The target is a single-stranded DNA-binding protein from an unclassified Fusobacterium.

Target sequence: MKLNNVNLIGRLTWDPEFNMSQSGSDYCKFSIAVNRPFKTDEADFIKCVAFGVKADIIKKYVHKGDRVGVSGRLQMGRYKIKDETRITYSVVVEAIELLSPKNKEIAQTNNDSWDDEDFPFL

Starting binder: SMKRLIKREMYRLMRRVLEDIMREYSDNEFLVEDAEEALEDLEELFAGGGDVDERELSRIADDVYSIIYEIGDDEKMDRYAKRLLELERRLLAQ

Folding the sequences together gives this model.
Amino acid sequence: MKLNNVNLIGRLTWDPEFNMSQSGSDYCKFSIAVNRPFKTDEADFIKCVAFGVKADIIKKYVHKGDRVGVSGRLQMGRYKIKDETRITYSVVVEAIELLSPKNKEIAQTNNDSWDDEDFPFL
Amino acid sequence: SMKRLIKREMYRLMRRVLEDIMREYSDNEFLVEDAEEALEDLEELFAGGGDVDERELSRIADDVYSIIYEIGDDEKMDRYAKRLLELERRLLAQ
């Protein structure tokens, strides 16, 4: 048995990024803002990636500004820039839960810190 | 059962994919190590002979998708990933 668990609650900072099948992998990449304890105006931005069916769910239901619960594992990624190997870390999503009410049409009253839009109506 | 048949197809596909990765990318120690670990996990999961935990199988499938993602441009691996996703969708749709 292996122990590698990450559990986070955060808000998506942008719409999820999707890539389709050029390389043969369907995936979804997104970032969540996780508030620091006792400093609600500061956040850590945690990179997440989802594959398979989990990517399908995120594609359909999860957008910029949504609050989600993410459960998964921490994974190191390796990539090359100009012959140098670079290392990055992300959370590979095992489970995701949408915690926000679905308010895409008219419910927004321009509350400050969520979105750049003035009025989400119409 | 239908779920048991799907799980067995996923096993056979993932085993084939991981073995192909280890063979075709043998000069990339990170891909080989990742593929070997995923294959060990896969074999351990199925060694019990009983009903296979769907969450653990999905976790191993994520390892396979992640390795294919790291490979990047490979049309055969793309087809493998698509086929595996079709099986996983059927397994979890119930």

Every structure and outcome here is predicted, and none is measured.

Is a binder with aspartate in place of Glu37 and valine in place of Leu92 predicted to bind better or worse than the starting design?

Result: Far better. On binder helix 2, Asp37 gives up the salt bridge to target Lys2. On helix 4, Val92 packs against target Val53 as leucine did. Binder Arg59 gains contact with target Met1, while binder Asp78 loses packing. These contacts do not explain the gain. The mutant becomes the template, the best design so far, on which further swaps are made.

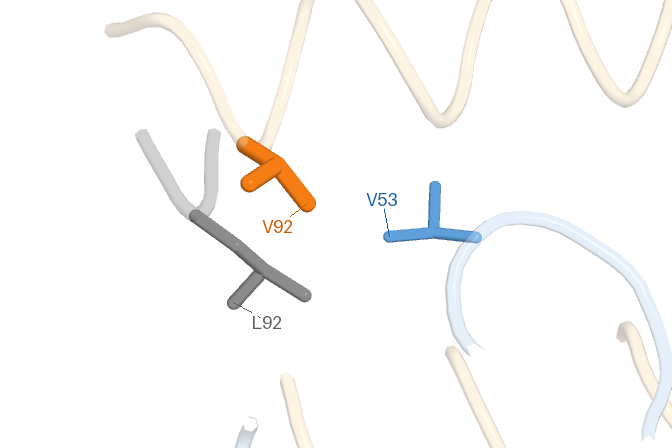
Valine in place of Leu92 beside target Val53, with the old side chain gray, the new one orange and target residues blue. In every panel, a dashed line is a polar contact in that particular model; the discussion ignores those that don't recur across predictions.

Could glutamine in place of Phe30 and isoleucine in place of Glu88 weaken predicted binding?

Result: Yes, they likely do. The binder docks differently. Phe30 lay against target Arg78 and Thr85, whereas glutamine only grazes target Arg86. Position 88 leaves target Val53 for Thr13. Either swap could be responsible.

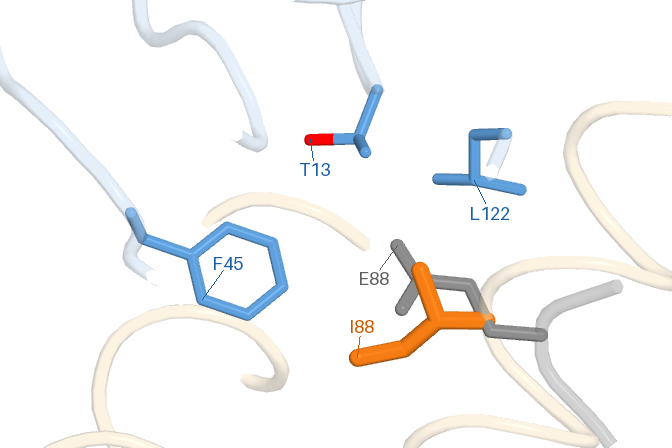
Isoleucine in place of Glu88 near target Thr13, Phe45 and Leu122, with the old binder overlaid on the new pose.

Where does the mutant with glutamate in place of Asp63 stand in predicted binding?

Result: Behind the template. Asp63, on helix 3, forms a salt bridge with Arg73 on a target strand, but glutamate finds no lasting partner. The charge is unchanged, so the extra methylene probably misplaces the carboxylate.

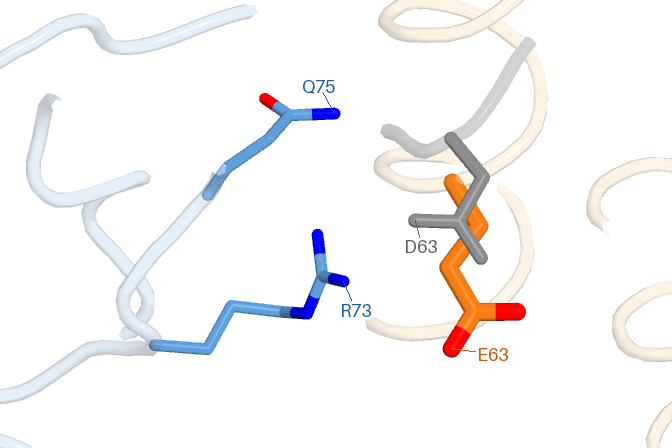
Glutamate in place of Asp63, with target Arg73 and Gln75.

Are lysine in place of Asp34, glutamate in place of Ser58 and phenylalanine in place of Glu88 a predicted gain or loss?

Result: Seemingly a large loss, with no reliable docking arrangement. In the template, Asp34 pairs with target Arg78, Ser58 hydrogen-bonds to target Lys54, and Glu88 rests on target Val53. Lysine may repel Arg78, but the swaps cannot be judged separately.

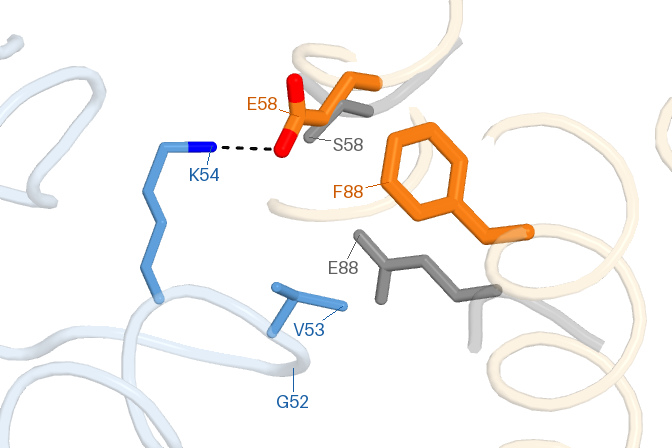
Phenylalanine in place of Glu88 and glutamate in place of Ser58, with target Gly52, Val53 and Lys54.

By best estimate, do valine in place of Phe30 and asparagine in place of Asp62 strengthen, weaken or preserve binding?

Result: They roughly preserve it in the prediction, and the template stays. The binder shifts, and Val30 loses the ring's packing on the target. Asn62 trades contact with target Phe51 and a salt bridge to Lys54 for a hydrogen bond to the backbone of target Val93, which may compensate.

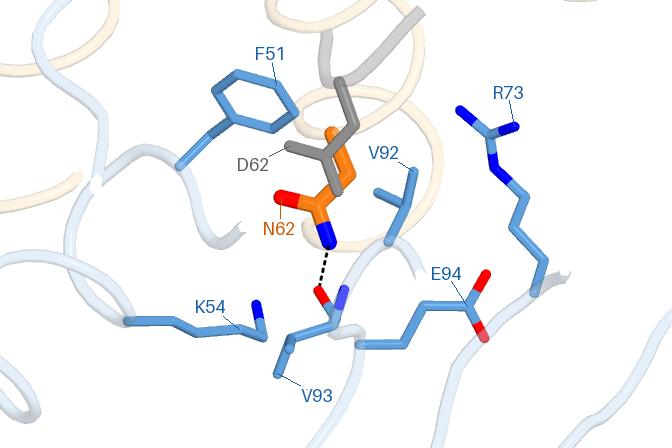
Asparagine in place of Asp62, with target Phe51, Lys54 and Val93.

Does tyrosine in place of Arg89 make a better, worse or equivalent binder in the model?

Result: A far worse binder. Arg89, on helix 4, forms a salt bridge with Asp56 on a target helix. Tyrosine hydrogen-bonds to Asp56 and packs against it and Val53, while binder Glu88 loses contact with Val53. A neutral ring appears to be a poor substitute for the charge pair.

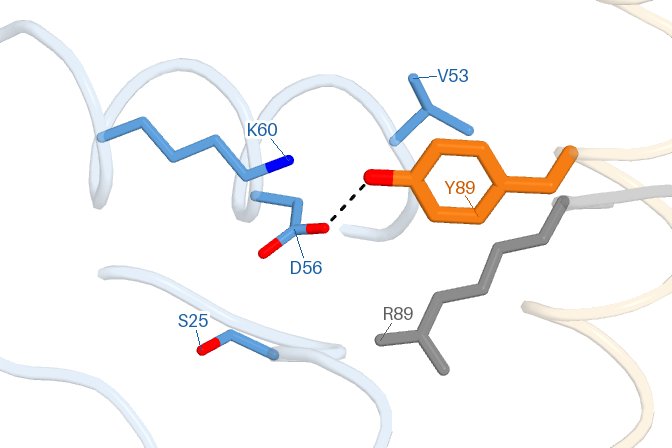
Tyrosine in place of Arg89, with target Val53 and Asp56.

Does aspartate in place of Asn28 leave predicted binding better or worse?

Result: Better, and this mutant becomes the template. Neither residue holds a steady target contact from this binder loop. Binder Arg89 gains a hydrogen bond to the backbone of target Ser23, and binder Arg59 leaves target Met1. The added negative charge may suit nearby basic target residues, though no direct contact shows this.

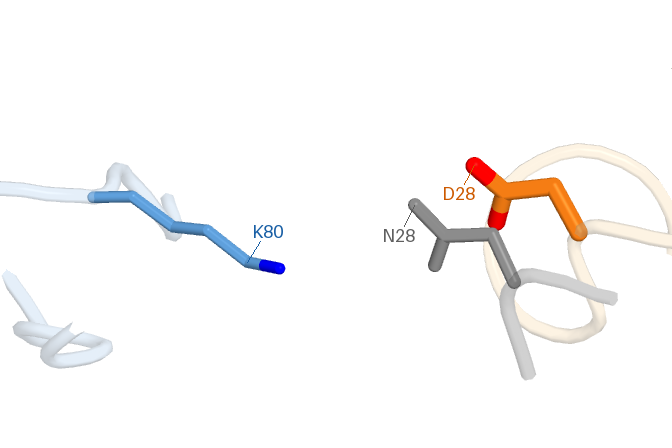
Aspartate in place of Asn28, with target Lys80.

Could glutamate in place of Asp63 and valine in place of Glu88 weaken the modelled interaction?

Result: Yes, greatly, and no dependable pose emerges. The original residues engage target Arg73 and Val53, respectively. Glu63 was already unfavorable alone, and valine may add to the damage.

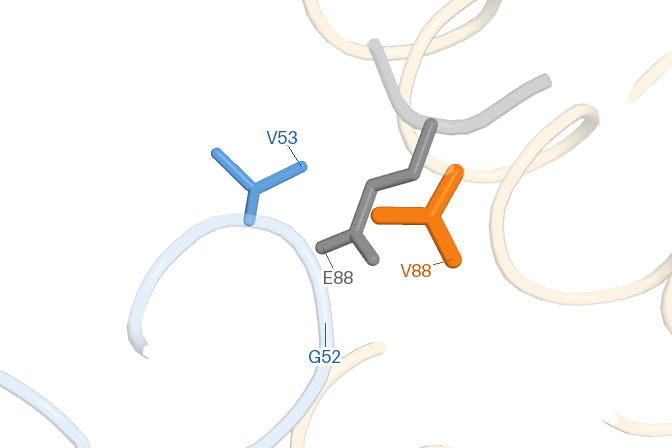
Valine in place of Glu88, with target Gly52 and Val53.

Where do glutamine in place of Arg59, serine in place of Arg89 and isoleucine in place of Val92 put predicted binding?

Result: Far behind the template, with a shifted pose. Gln59 reduces the salt bridge with target Glu94 to a hydrogen bond, although binder Arg55 now pairs with Glu94. Ser89 loses target Asp56 and Ser23, while Ile92 still packs on target Val53. Removing both arginines is the likeliest cause.

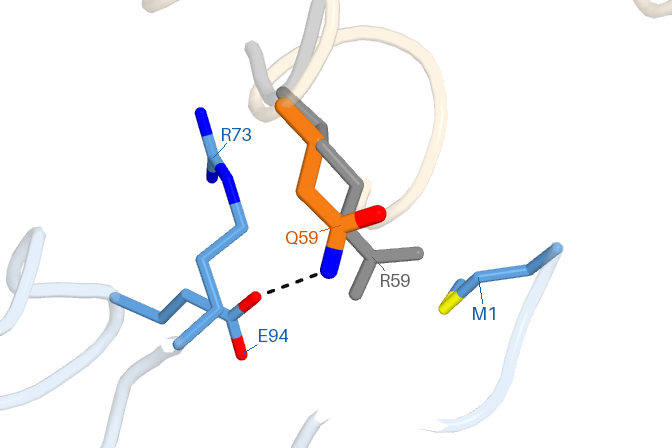
Glutamine in place of Arg59, with target Met1, Arg73 and Glu94.

Is isoleucine in place of Ala81 a predicted gain or loss?

Result: Seemingly a large loss. Ala81, on helix 4, just brushes target Asp26. Isoleucine packs against target Ser25, but binder Leu85 loses target Val53 and binder Arg89 loses its bond to target Ser23. The branched side chain probably props the helix away from the target.

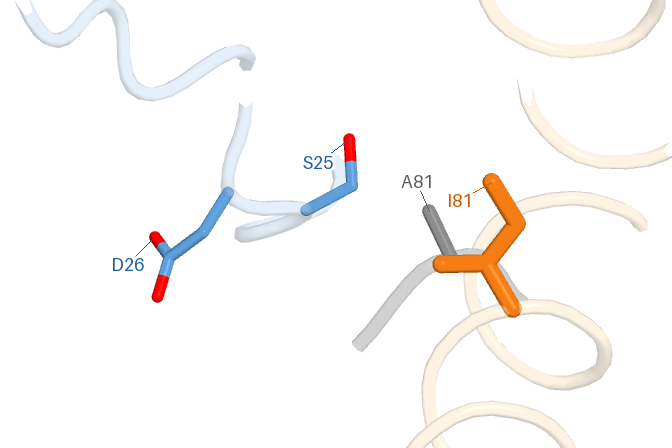
Isoleucine in place of Ala81, with target Ser25 and Asp26.

Are lysine in place of Ser66, glutamine in place of Glu70 and tyrosine in place of Arg89 expected to strengthen, weaken or preserve binding?

Result: They weaken it greatly, by this estimate. Lys66 packs on target Phe51, Gln75 and Phe121 but lacks serine's hydrogen bond to Gln75. Gln70 loses a faint contact with the target strand around Gly77. The pose shifts, and binder Tyr69 loses a hydrogen bond to target Lys29. Tyr89 again forfeits the salt bridge to target Asp56 and could account for much of the loss.

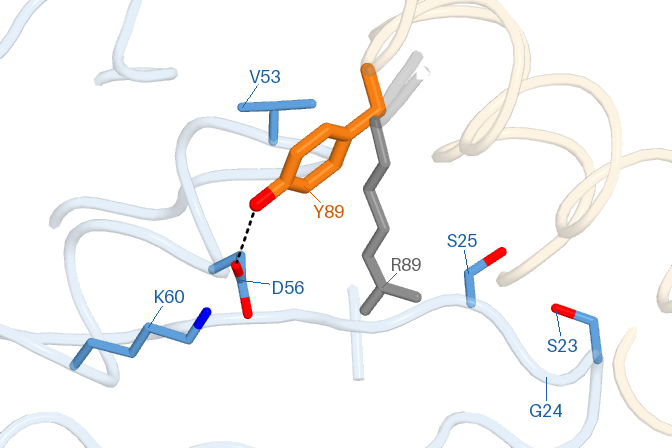
Tyrosine in place of Arg89, with target Ser23, Val53 and Asp56.

Do arginine in place of Tyr65, leucine in place of Ala81 and methionine in place of Leu85 make a better, worse or equivalent binder in the model?

Result: A far worse binder, with no trustworthy placement. In the template, Tyr65 covers target Phe51 and Gly52, and Leu85 covers target Asp26, Gly52 and Val53. Putting a charge on this largely nonpolar patch may be costly, as may enlarging position 81 again.

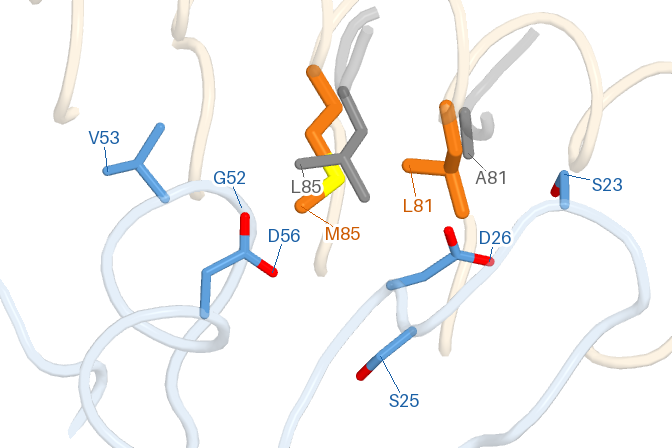
Methionine in place of Leu85 and leucine in place of Ala81, with target Asp26, Gly52 and Val53.

Do glutamate in place of Asp27, methionine in place of Asp34 and glutamate in place of Arg83 leave predicted binding better or worse?

Result: Better, and all three enter the template. None of the replaced residues has a steady target contact at this stage, and of the new ones only Met34 grazes the target, at Gln75. Binder Asp28 now forms a salt bridge with target Arg78, binder Glu70 bonds to that arginine's backbone, and binder Phe30 packs on target Met76. Binder Asp62 loses target Phe51, and binder Arg89 loses target Ser23. The benefit seems indirect, perhaps a better fit around Arg78.

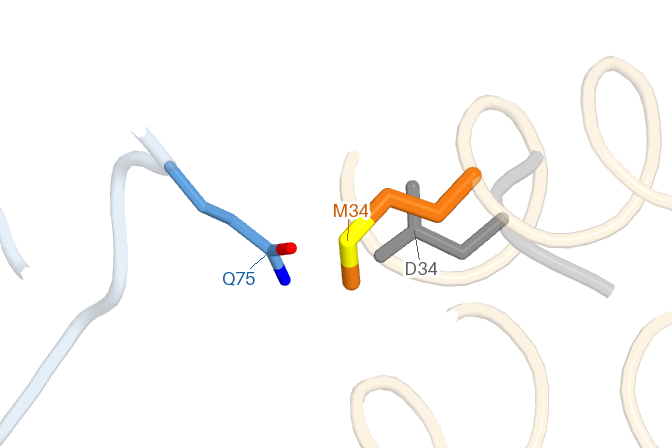
Methionine in place of Asp34, with target Gln75.

Could valine in place of Ile60 and glutamine in place of Glu86 weaken predicted binding?

Result: Unlikely; it stays similar, and the template is kept. Neither position, on helices 3 and 4, steadily contacts the target before or after. Binder Tyr69 gains packing on target Lys29 without evident benefit.

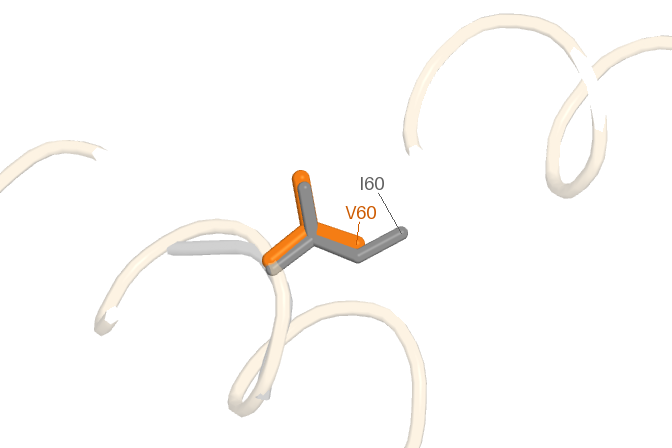
Valine in place of Ile60, with no target residue close enough to draw.

Where do glutamine in place of Glu9, isoleucine in place of Leu31 and aspartate in place of Glu54 put predicted binding?

Result: About level with the template, which stays. Positions 9 and 54 have no lasting target contact, and Ile31 skims target Arg78 as leucine did. These conservative swaps apparently leave the interface intact.

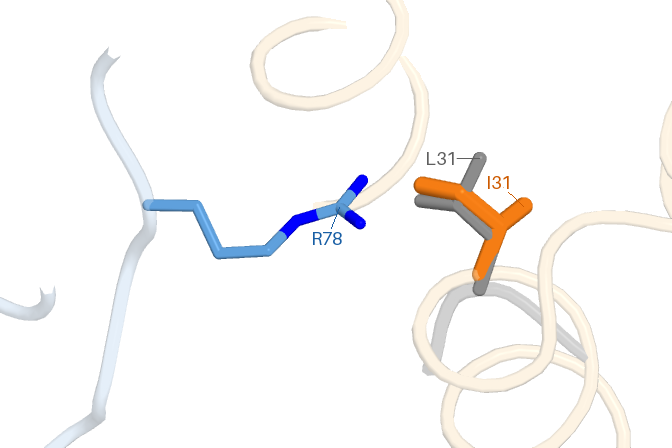
Isoleucine in place of Leu31, with target Arg78.

Are arginine in place of Leu5, lysine in place of Arg55 and asparagine in place of Asp62 a predicted gain or loss?

Result: Seemingly neither, so the template stands. Positions 5 and 55 make no steady target contact. Asn62 again exchanges the salt bridge to target Lys54 for a bond to the backbone of target Val93, and also packs on target Val92. The two arrangements appear comparable.

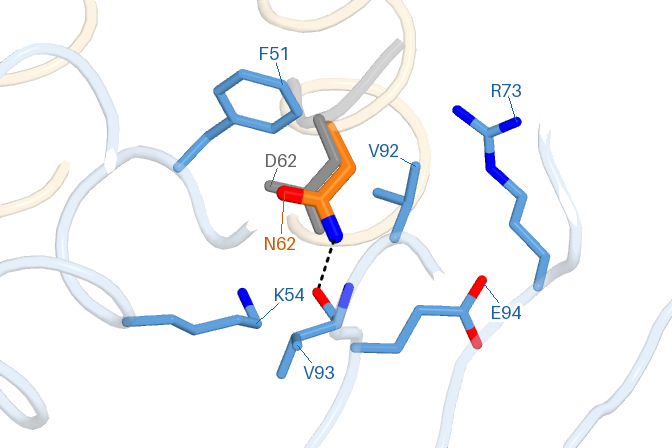
Asparagine in place of Asp62, with target Lys54, Val92 and Val93.

Are tryptophan in place of Asp28, tyrosine in place of Leu31 and tryptophan in place of Tyr69 expected to strengthen, weaken or preserve binding?

Result: They weaken it greatly, by this estimate. Trp69 keeps tyrosine's packing on target Tyr27 and Phe51. However, positions 28 and 31 both lose target Arg78, and binder Glu70 loses its packing and salt bridge there too. Stripping that arginine of its acidic partners is a plausible cause.

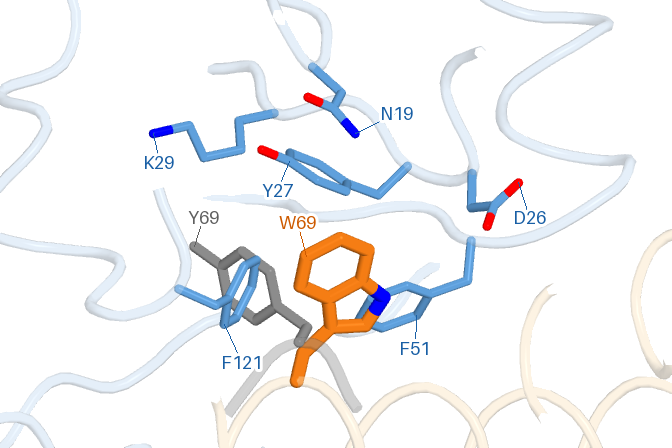
Tryptophan in place of Tyr69, with target Tyr27, Lys29 and Phe51.

The best design overall carries Glu27, Asp28, Met34, Asp37, Glu83 and Val92. It is predicted to bind far better than the starting binder, with a confidently modelled interface.

Final binder: SMKRLIKREMYRLMRRVLEDIMREYSEDEFLVEMAEDALEDLEELFAGGGDVDERELSRIADDVYSIIYEIGDDEKMDRYAKELLELERRLVAQ

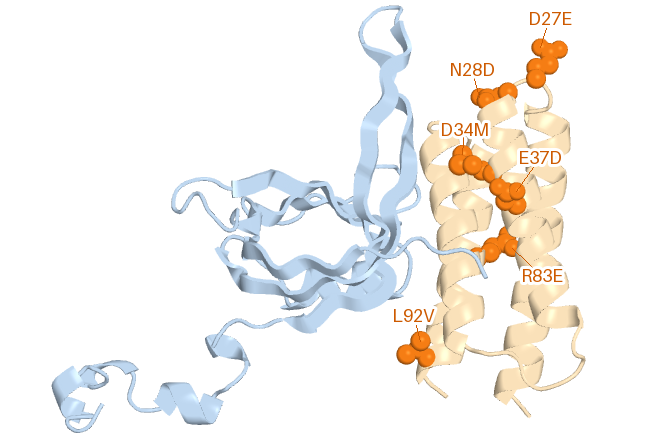
The final complex, with the target pale blue, the binder pale orange and side chains changed from the start as orange spheres.

The predictions favor a nonpolar center ringed by matched charges. Binder Tyr65, Ser66 and Tyr69 cover target Phe51, while binder Leu85, Glu88 and Val92 pack on target Val53. Around them, the favored binder has arginines at 59 and 89 for target Glu94 and Asp56, aspartates at 41 and 63 for target Lys2 and Arg73, and acids at 28 and 70 for target Arg78. Binder Ser58 hydrogen-bonds to target Lys54, and position 62 seems to accept aspartate or asparagine.

Single swaps argue against lengthening binder Asp63, putting tyrosine at 89 or adding branched bulk at 81. Combined swaps suggest, less firmly, keeping Glu88 and avoiding large aromatics at 28 and 31.